Q: How can a small protein grip a site that mixes exposed strand backbone, oily helical side chains and scattered charges? The target is a C-type lectin domain-containing protein from Strongyloidea, and the design is an 85-residue minibinder.

Target: MLWSVRPTILVDLMIYVISYLDASAQCLNDGGRLASIHNAFTNGLIQDLAEKSGTLIWLGLRCPDADPNNCRWDDGMGAPAPYNAFYPGNPSGIGKCVLMMISGPADGKWITGDCDNMQIGFACQMNAKGQFIAANYLLI

Starting binder: ERFRYALFDAEPGEIAAAVAYDEDKGTLTVKLAYVLDDGEAVTKEIVFNLPNLGSEEQVIEFTATFKLPDGETVTQDVELRVRLQ

Predicted starting complex, target first:
């Protein structure tokens, strides 16, 4: 019998709009960080939250140039590989902070934007402290 | 105002889950995914009626079946233990 207990992560979406740096600082103040996305399931969850909020959102990913292999997740896990959801032409090499689109052909995809001058929503992730939510697996 | 999931993330070849409770409707939404090697996922959603979820733990058991892109099927028995904080 195999089963696992995995840490619970809270993913919170904030609808008030601020710059990337201020959003990152707010997540840190709350005990977390801007959200990281390493698979299509997490991307779909964050997309659902962002669409419900009606705002573009900052993700915890920064790209210094147009090469996606040079992007770095704020959680220290490196480049967005093997999974990324960049809309074609992104990272653009113009904006350096990554956000998720919520409408049109790029809905749920990632583009780069101006870290300082764009003011949009954001998603924080943090470990669920003191919560009792668990999933157990039984292989049959 | 917050929009929230409790996420149980997964490595490739594992099952991820996300749960949210709607106190007004008394419903627990459970999203499940089998994560593939390239980070894509096969997803399912199940909604449970739990009108009295509170501080006492409730246990939900079910079987999830995922049809993979190569035509293979993965079946997993799931036990969720849930309560509100």
């Amino acid at each position: 019998m195999l089963w696992s207990v995995r840490p619970t992560i809270l993913v919170d979406l904030m609808i008030y709009v601020i710059s990337y740096l201020d959003a990152s600082a707010q997540c840190l103040n709350d005990g977390g960080r801007l959200a990281s996305i390493h698979n299509a399931f997490t991307n779909g969850l964050i997309q659902d939250l962002a669409e419900k909020s009606g705002t573009l959102i900052w993700l915890g990913l920064r790209c210094p140039d147009a090469d996606p292999n040079n992007c770095r997740w704020d959680d220290g896990m490196g480049a967005p590989a093997p999974y990324n959801a960049f809309y074609p032409g992104n990272p653009s090499g113009i904006g350096k902070c990554v956000l998720m689109m919520i409408s049109g052909p790029a809905d749920g995809k990632w583009i780069t934007g101006d870290c300082d001058n764009m003011q949009i929503g954001f998603a924080c992730q943090m470990n669920a402290k003191g919560q009792f939510i668990a999933a157990n697996y039984l292989l049959i | 105002e917050r929009f929230r999931y409790a996420l149980f993330d997964a490595e490739p070849g594992e099952i991820a889950a996300a749960v949210a409770y709607d106190e007004d409707k008394g419903t627990l939404t459970v999203k499940l995914a089998y994560v593939l090697d390239d980070g894509e996922a096969v997803t399912k959603e199940i909604v449970f009626n739990l009108p009295n979820l509170g501080s006492e733990e409730q246990v939900i058991e079910f079987t999830a079946t995922f049809k993979l892109p190569d035509g293979e099927t993965v079946t997993q028995d799931v036990e969720l233990r849930v309560r509100l904080q």

A: The binder's first strand pairs with target I9, V11 and L13, while its sheet covers target F41 and L45 on a helix. Every structure and binding verdict here is computed, not measured.

Q: Is the binder mutant with K31→Q and G39→A going to bind worse than the start?

A: Yes, far worse, by prediction. K31 rests against target F41, and G39 makes a backbone hydrogen bond with target A40. The mutant has no reliable placement, so neither mutation can be singled out.

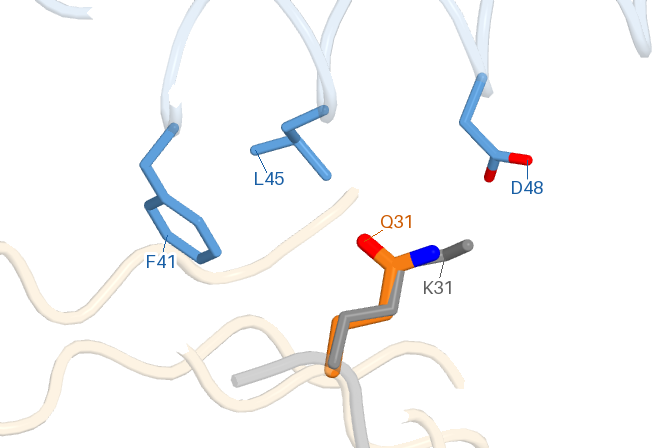
K31→Q near target F41, L45 and D48, with the old side chain gray, the new one orange and target residues blue. The close-ups each come from a single predicted structure, whose polar contacts are dashed; some don't hold up in repeat predictions, and the text doesn't count them.

Q: How would you describe the impact of A33→F with E40→I?

A: Most likely very negative, so the start remains the current lead. A33 lies against target F41, while E40 only grazes the target. Phenylalanine may crowd that spot, but no dependable complex emerges to show it.

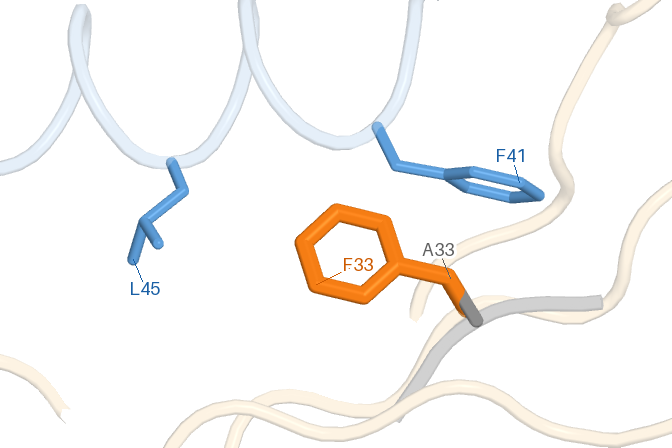
A33→F beside target F41 and L45.

Q: Would skipping F3→L with A20→R mean missing a better binder?

A: Yes, it is predicted to bind better and becomes the current lead. L3 keeps the backbone bond to target L13 and the packing against target K52 and S53. Position 20, previously out of contact, now puts a positive charge near that same lysine. These contacts don't explain the gain.

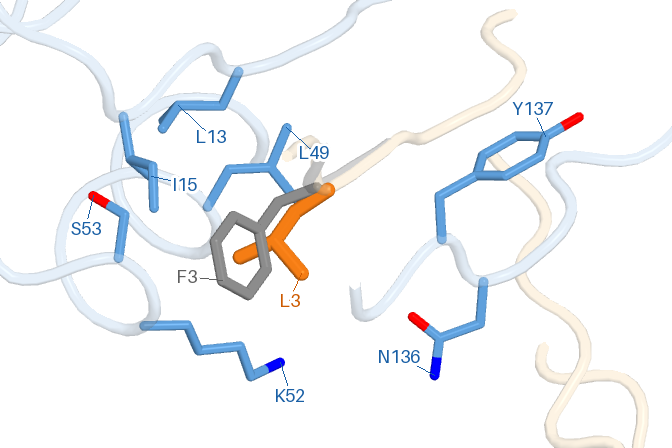
F3→L among target L13, L49, K52 and S53.

Q: Does the mutant with D9→S and G39→L gain or lose affinity?

A: It loses a great deal of predicted affinity. S9 gives up aspartate's hydrogen bonds to target R6, N39 and T42. L39 trades the bond to target A40 for contact with target Y83, and the binder shifts. Either loss could matter.

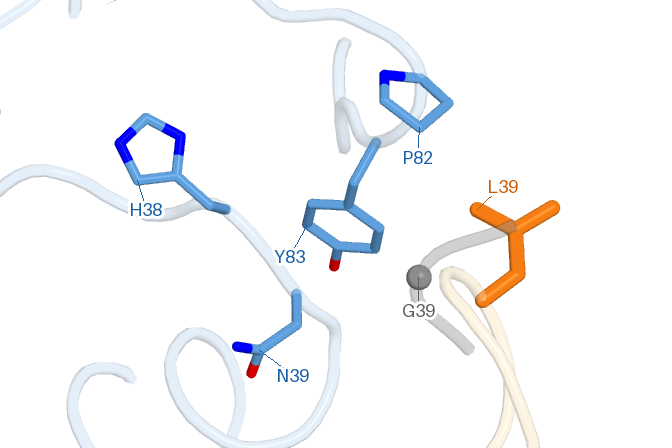
G39→L near target H38, N39, P82 and Y83.

Q: Does binding rise after E11→A and E57→K?

A: No, computed binding falls. Neither glutamate has a lasting contact in the current lead; A11 gains none, and K57 just brushes target F132. The cause is unclear.

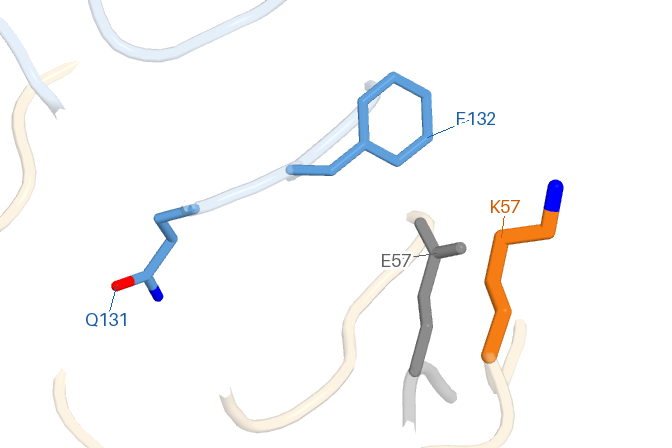
E57→K beside target Q131 and F132.

Q: Should E1→K, R4→K and I15→M together count as a downgrade?

A: No, a predicted lateral move, so the current lead stays. K1 grazes target M14, and M15 preserves the contacts with target W3. K4 loses arginine's salt bridge to target D12, suggesting that this pairing is dispensable here.

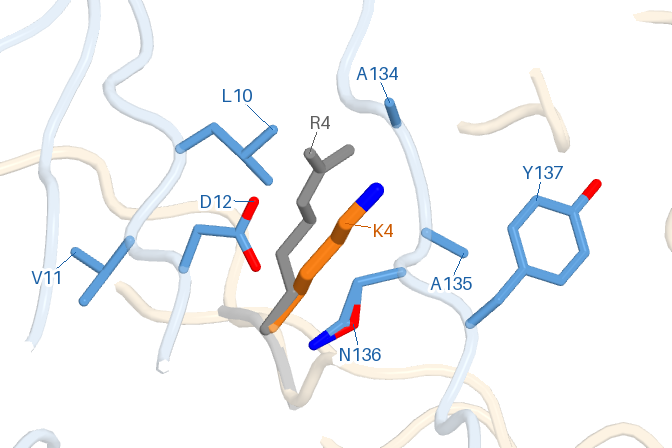
R4→K near target L10, V11 and D12.

Q: Is the mutant with K31→N, A41→P and Q85→N going to bind worse?

A: Yes, far worse in the prediction, with no trustworthy bound arrangement. Of the original residues, only K31 makes substantial contact, with target F41. Shortening it could hurt, as could placing proline, which lacks a backbone NH, in a strand.

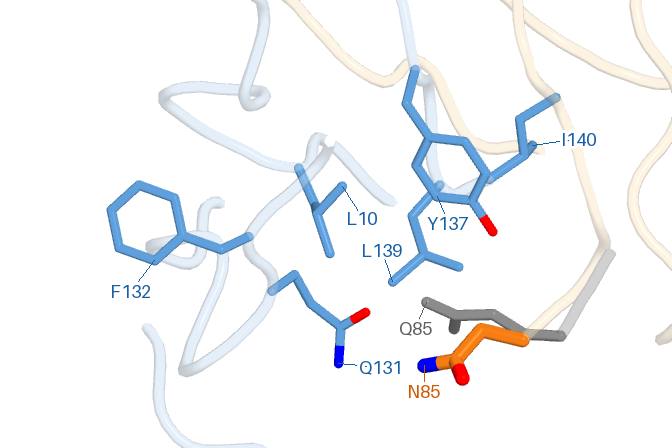
Q85→N near target F132, Y137 and I140.

Q: What is the impact of A6→E with R81→L?

A: Negligible, by prediction, and neither is kept. Position 6 switches its packing from target A134 to target L10, and position 81 gains a backbone bond to target N136, without evident benefit.

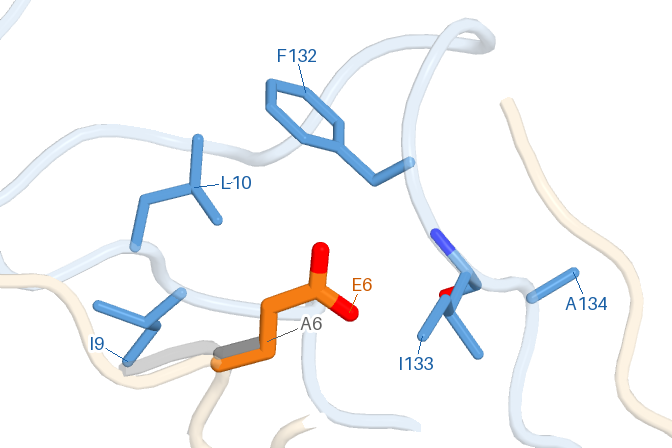
A6→E near target I9, L10 and A134.

Q: Would skipping E1→M with I15→L mean missing a better binder?

A: No, modelled binding declines sharply. M1 finds a new contact with target I15, but binder L15 loses isoleucine's packing and backbone bond with target W3. Leucine's different branching may suit this loop less well, though that mutation isn't isolated.

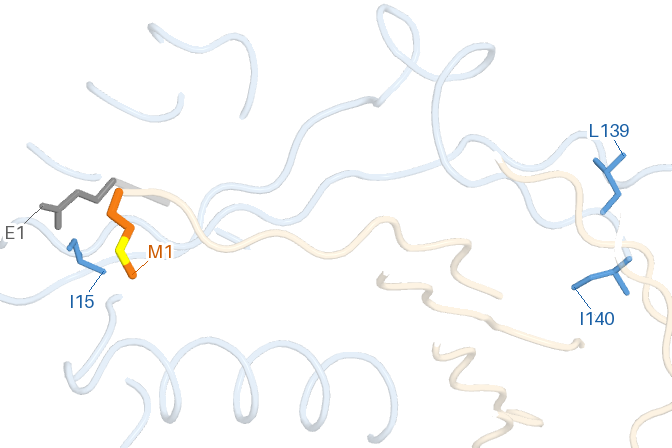
E1→M near target I15, L139 and I140.

Q: Tell me whether R2→L with E11→D gains or loses affinity.

A: Neither; expected affinity is about level, and the current lead stands. L2 drops a faint contact with target D12, while D11 gains a salt bridge to target R6. Packing lost at target K52 and D48 may offset that.

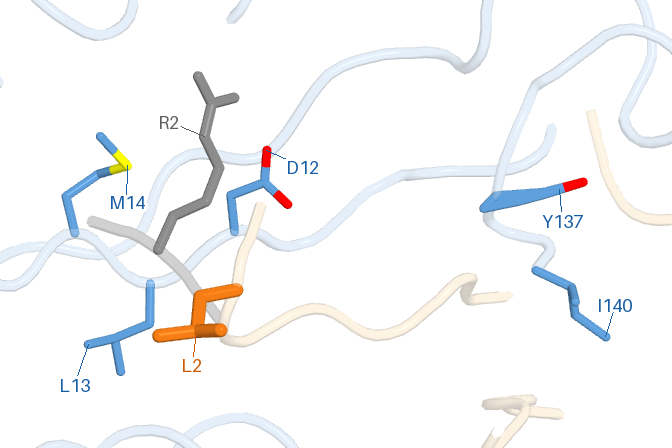
R2→L near target D12, L13 and M14.

Q: Does binding rise after A6→G and D9→E?

A: No, it is predicted to fall. G6 loses alanine's contact with target A134. E9 leans on target I9 in place of aspartate's hydrogen bonds, and binder L7 leaves target L45. Glycine's flexibility may loosen the pairing strand.

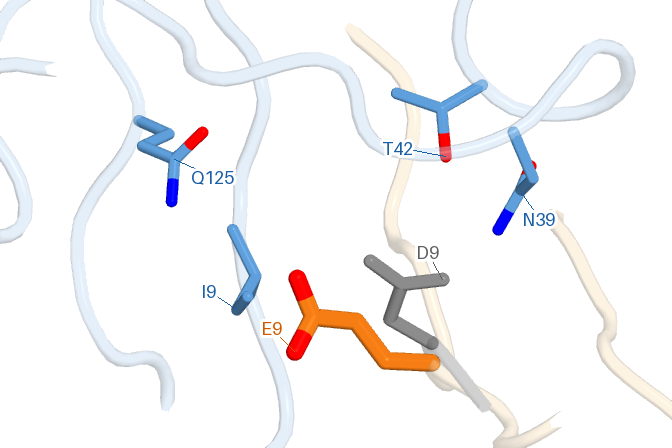
D9→E near target I9, N39 and T42.

Q: Is E1→M with K31→N a downgrade from the current lead?

A: Yes, a predicted downgrade. M1 only skims the target. N31 still meets target F41, but the binder shifts and its Y5 stops packing against target D48. Merely touching the aromatic ring may not be enough.

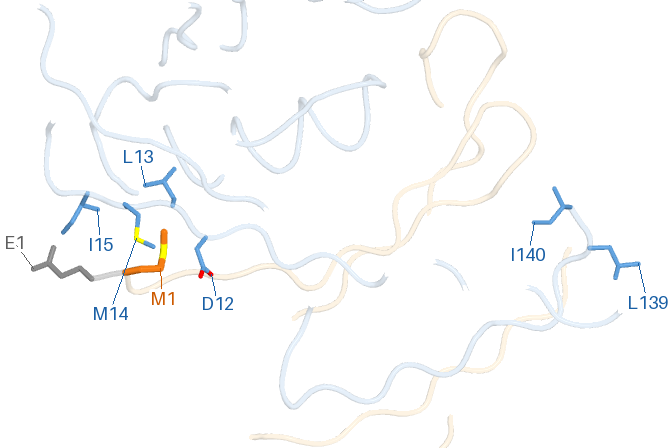
E1→M near target L13 and M14.

Q: Is the mutant with E1→D, D9→E and A17→I going to bind worse?

A: No, better by prediction, and all three join the current lead. Position 1 stays out of contact, and E9 again swaps hydrogen bonds for packing against target I9. Position 17 leaves target W3 to brush target F41 and Y137, while binder D77 gains a backbone bond to target L138. D9→E also appears in a losing mutant, so its companions seem to matter.

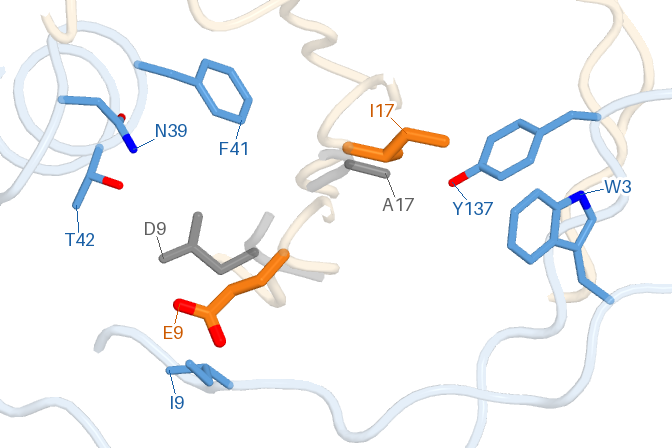
D9→E and A17→I with target W3, I9, F41 and Y137.

Q: How would you describe the impact of F8→Q with L32→T?

A: Positive, the prediction says, and both are carried forward. F8 lies against target T8 and I133; Q8 instead hydrogen-bonds to target R6 and the backbone of target A134, and touches target L138. An amide both donates and accepts hydrogen bonds, which may suit these loops. Position 32 grazes target F41 either way, but binder A41 and T43 now join in against that ring, so the credit can't be divided.

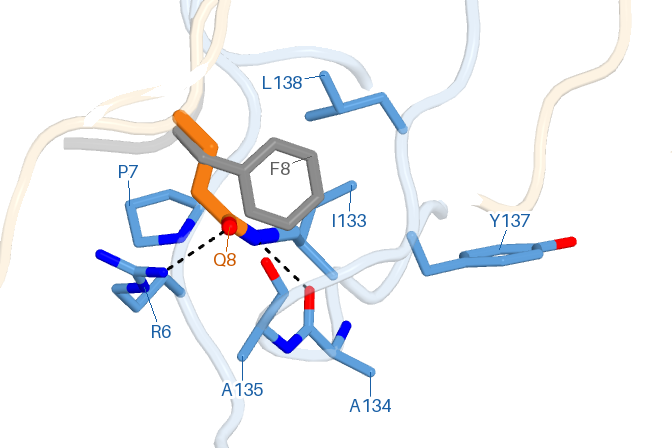
F8→Q among target R6, I133, A134 and L138.

Q: Would skipping L3→V with V82→F mean missing a better binder?

A: No, computed binding declines. The shorter V3 keeps its backbone bond but packs against target L49 instead of target L13, K52 and S53. F82 has no lasting contact, where valine grazes target L138. The binder shifts and its Q8 loses target R6, which may contribute.

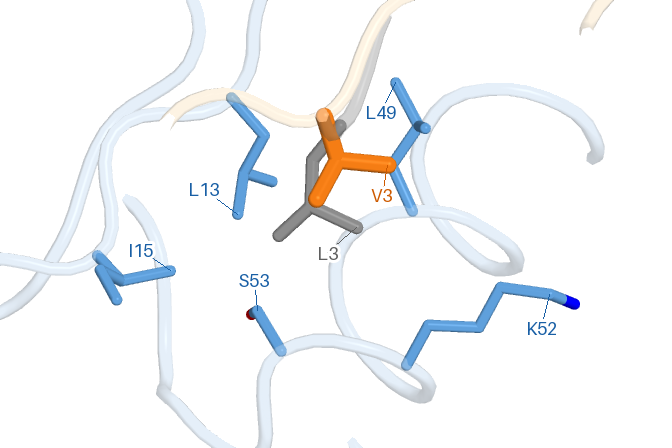
L3→V among target L13, L49, K52 and S53.

Q: Does the mutant with K31→R, G39→I and V78→S gain or lose affinity?

A: It loses predicted affinity. R31 adds a salt bridge to target D48 and a hydrogen bond to target G44. However, I39 loses the bond to target A40, S78 leaves target N136, and binder Q8's hydrogen bonds break as the binder moves. Those losses plausibly outweigh the gains.

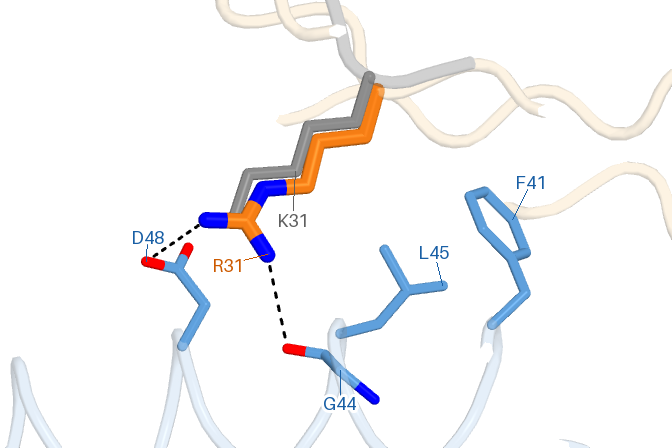
K31→R beside target F41, G44, L45 and D48.

Q: Which design comes out best overall?

A: The one carrying E1→D, F3→L, F8→Q, D9→E, A17→I, A20→R and L32→T, which is predicted to bind far better than the start.

Its sequence: DRLRYALQEAEPGEIAIAVRYDEDKGTLTVKTAYVLDDGEAVTKEIVFNLPNLGSEEQVIEFTATFKLPDGETVTQDVELRVRLQ

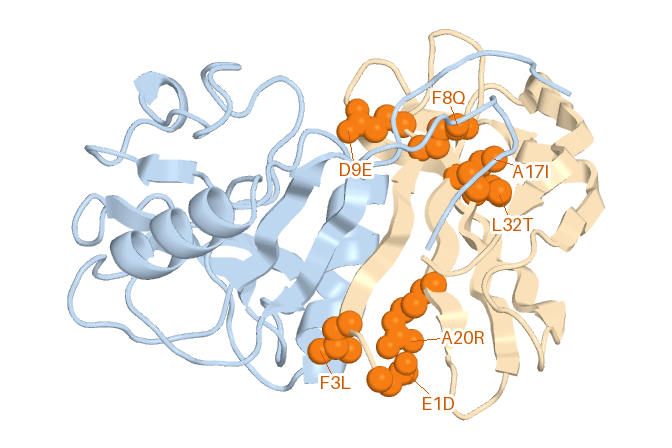
The final complex, with the target pale blue, the binder pale orange and changed side chains as orange spheres.

Q: So what does this target want from a binder?

A: The predictions favor a strand whose positions 3, 5 and 7 pair with target L13, V11 and I9. Its side chains also meet the helix: leucine at 3 and 7, and tyrosine at 5, which hydrogen-bonds to target D48. Around target F41, they favor small alanines at binder 16, 18 and 33 beside the long chain of binder K31.

Target R6 takes polar partners, binder Q8 and E14. At the target's tail, binder I17, V19 and L80 supply nonpolar packing, while binder R81, R83 and Q85 add backbone bonds.

The predictions favor keeping binder K31 and G39, since every mutant replacing either fares worse. They also caution against bulk at binder 33, valine at 3, leucine at 15, glycine at 6 and proline at 41, although each warning rests on mutations made in combination.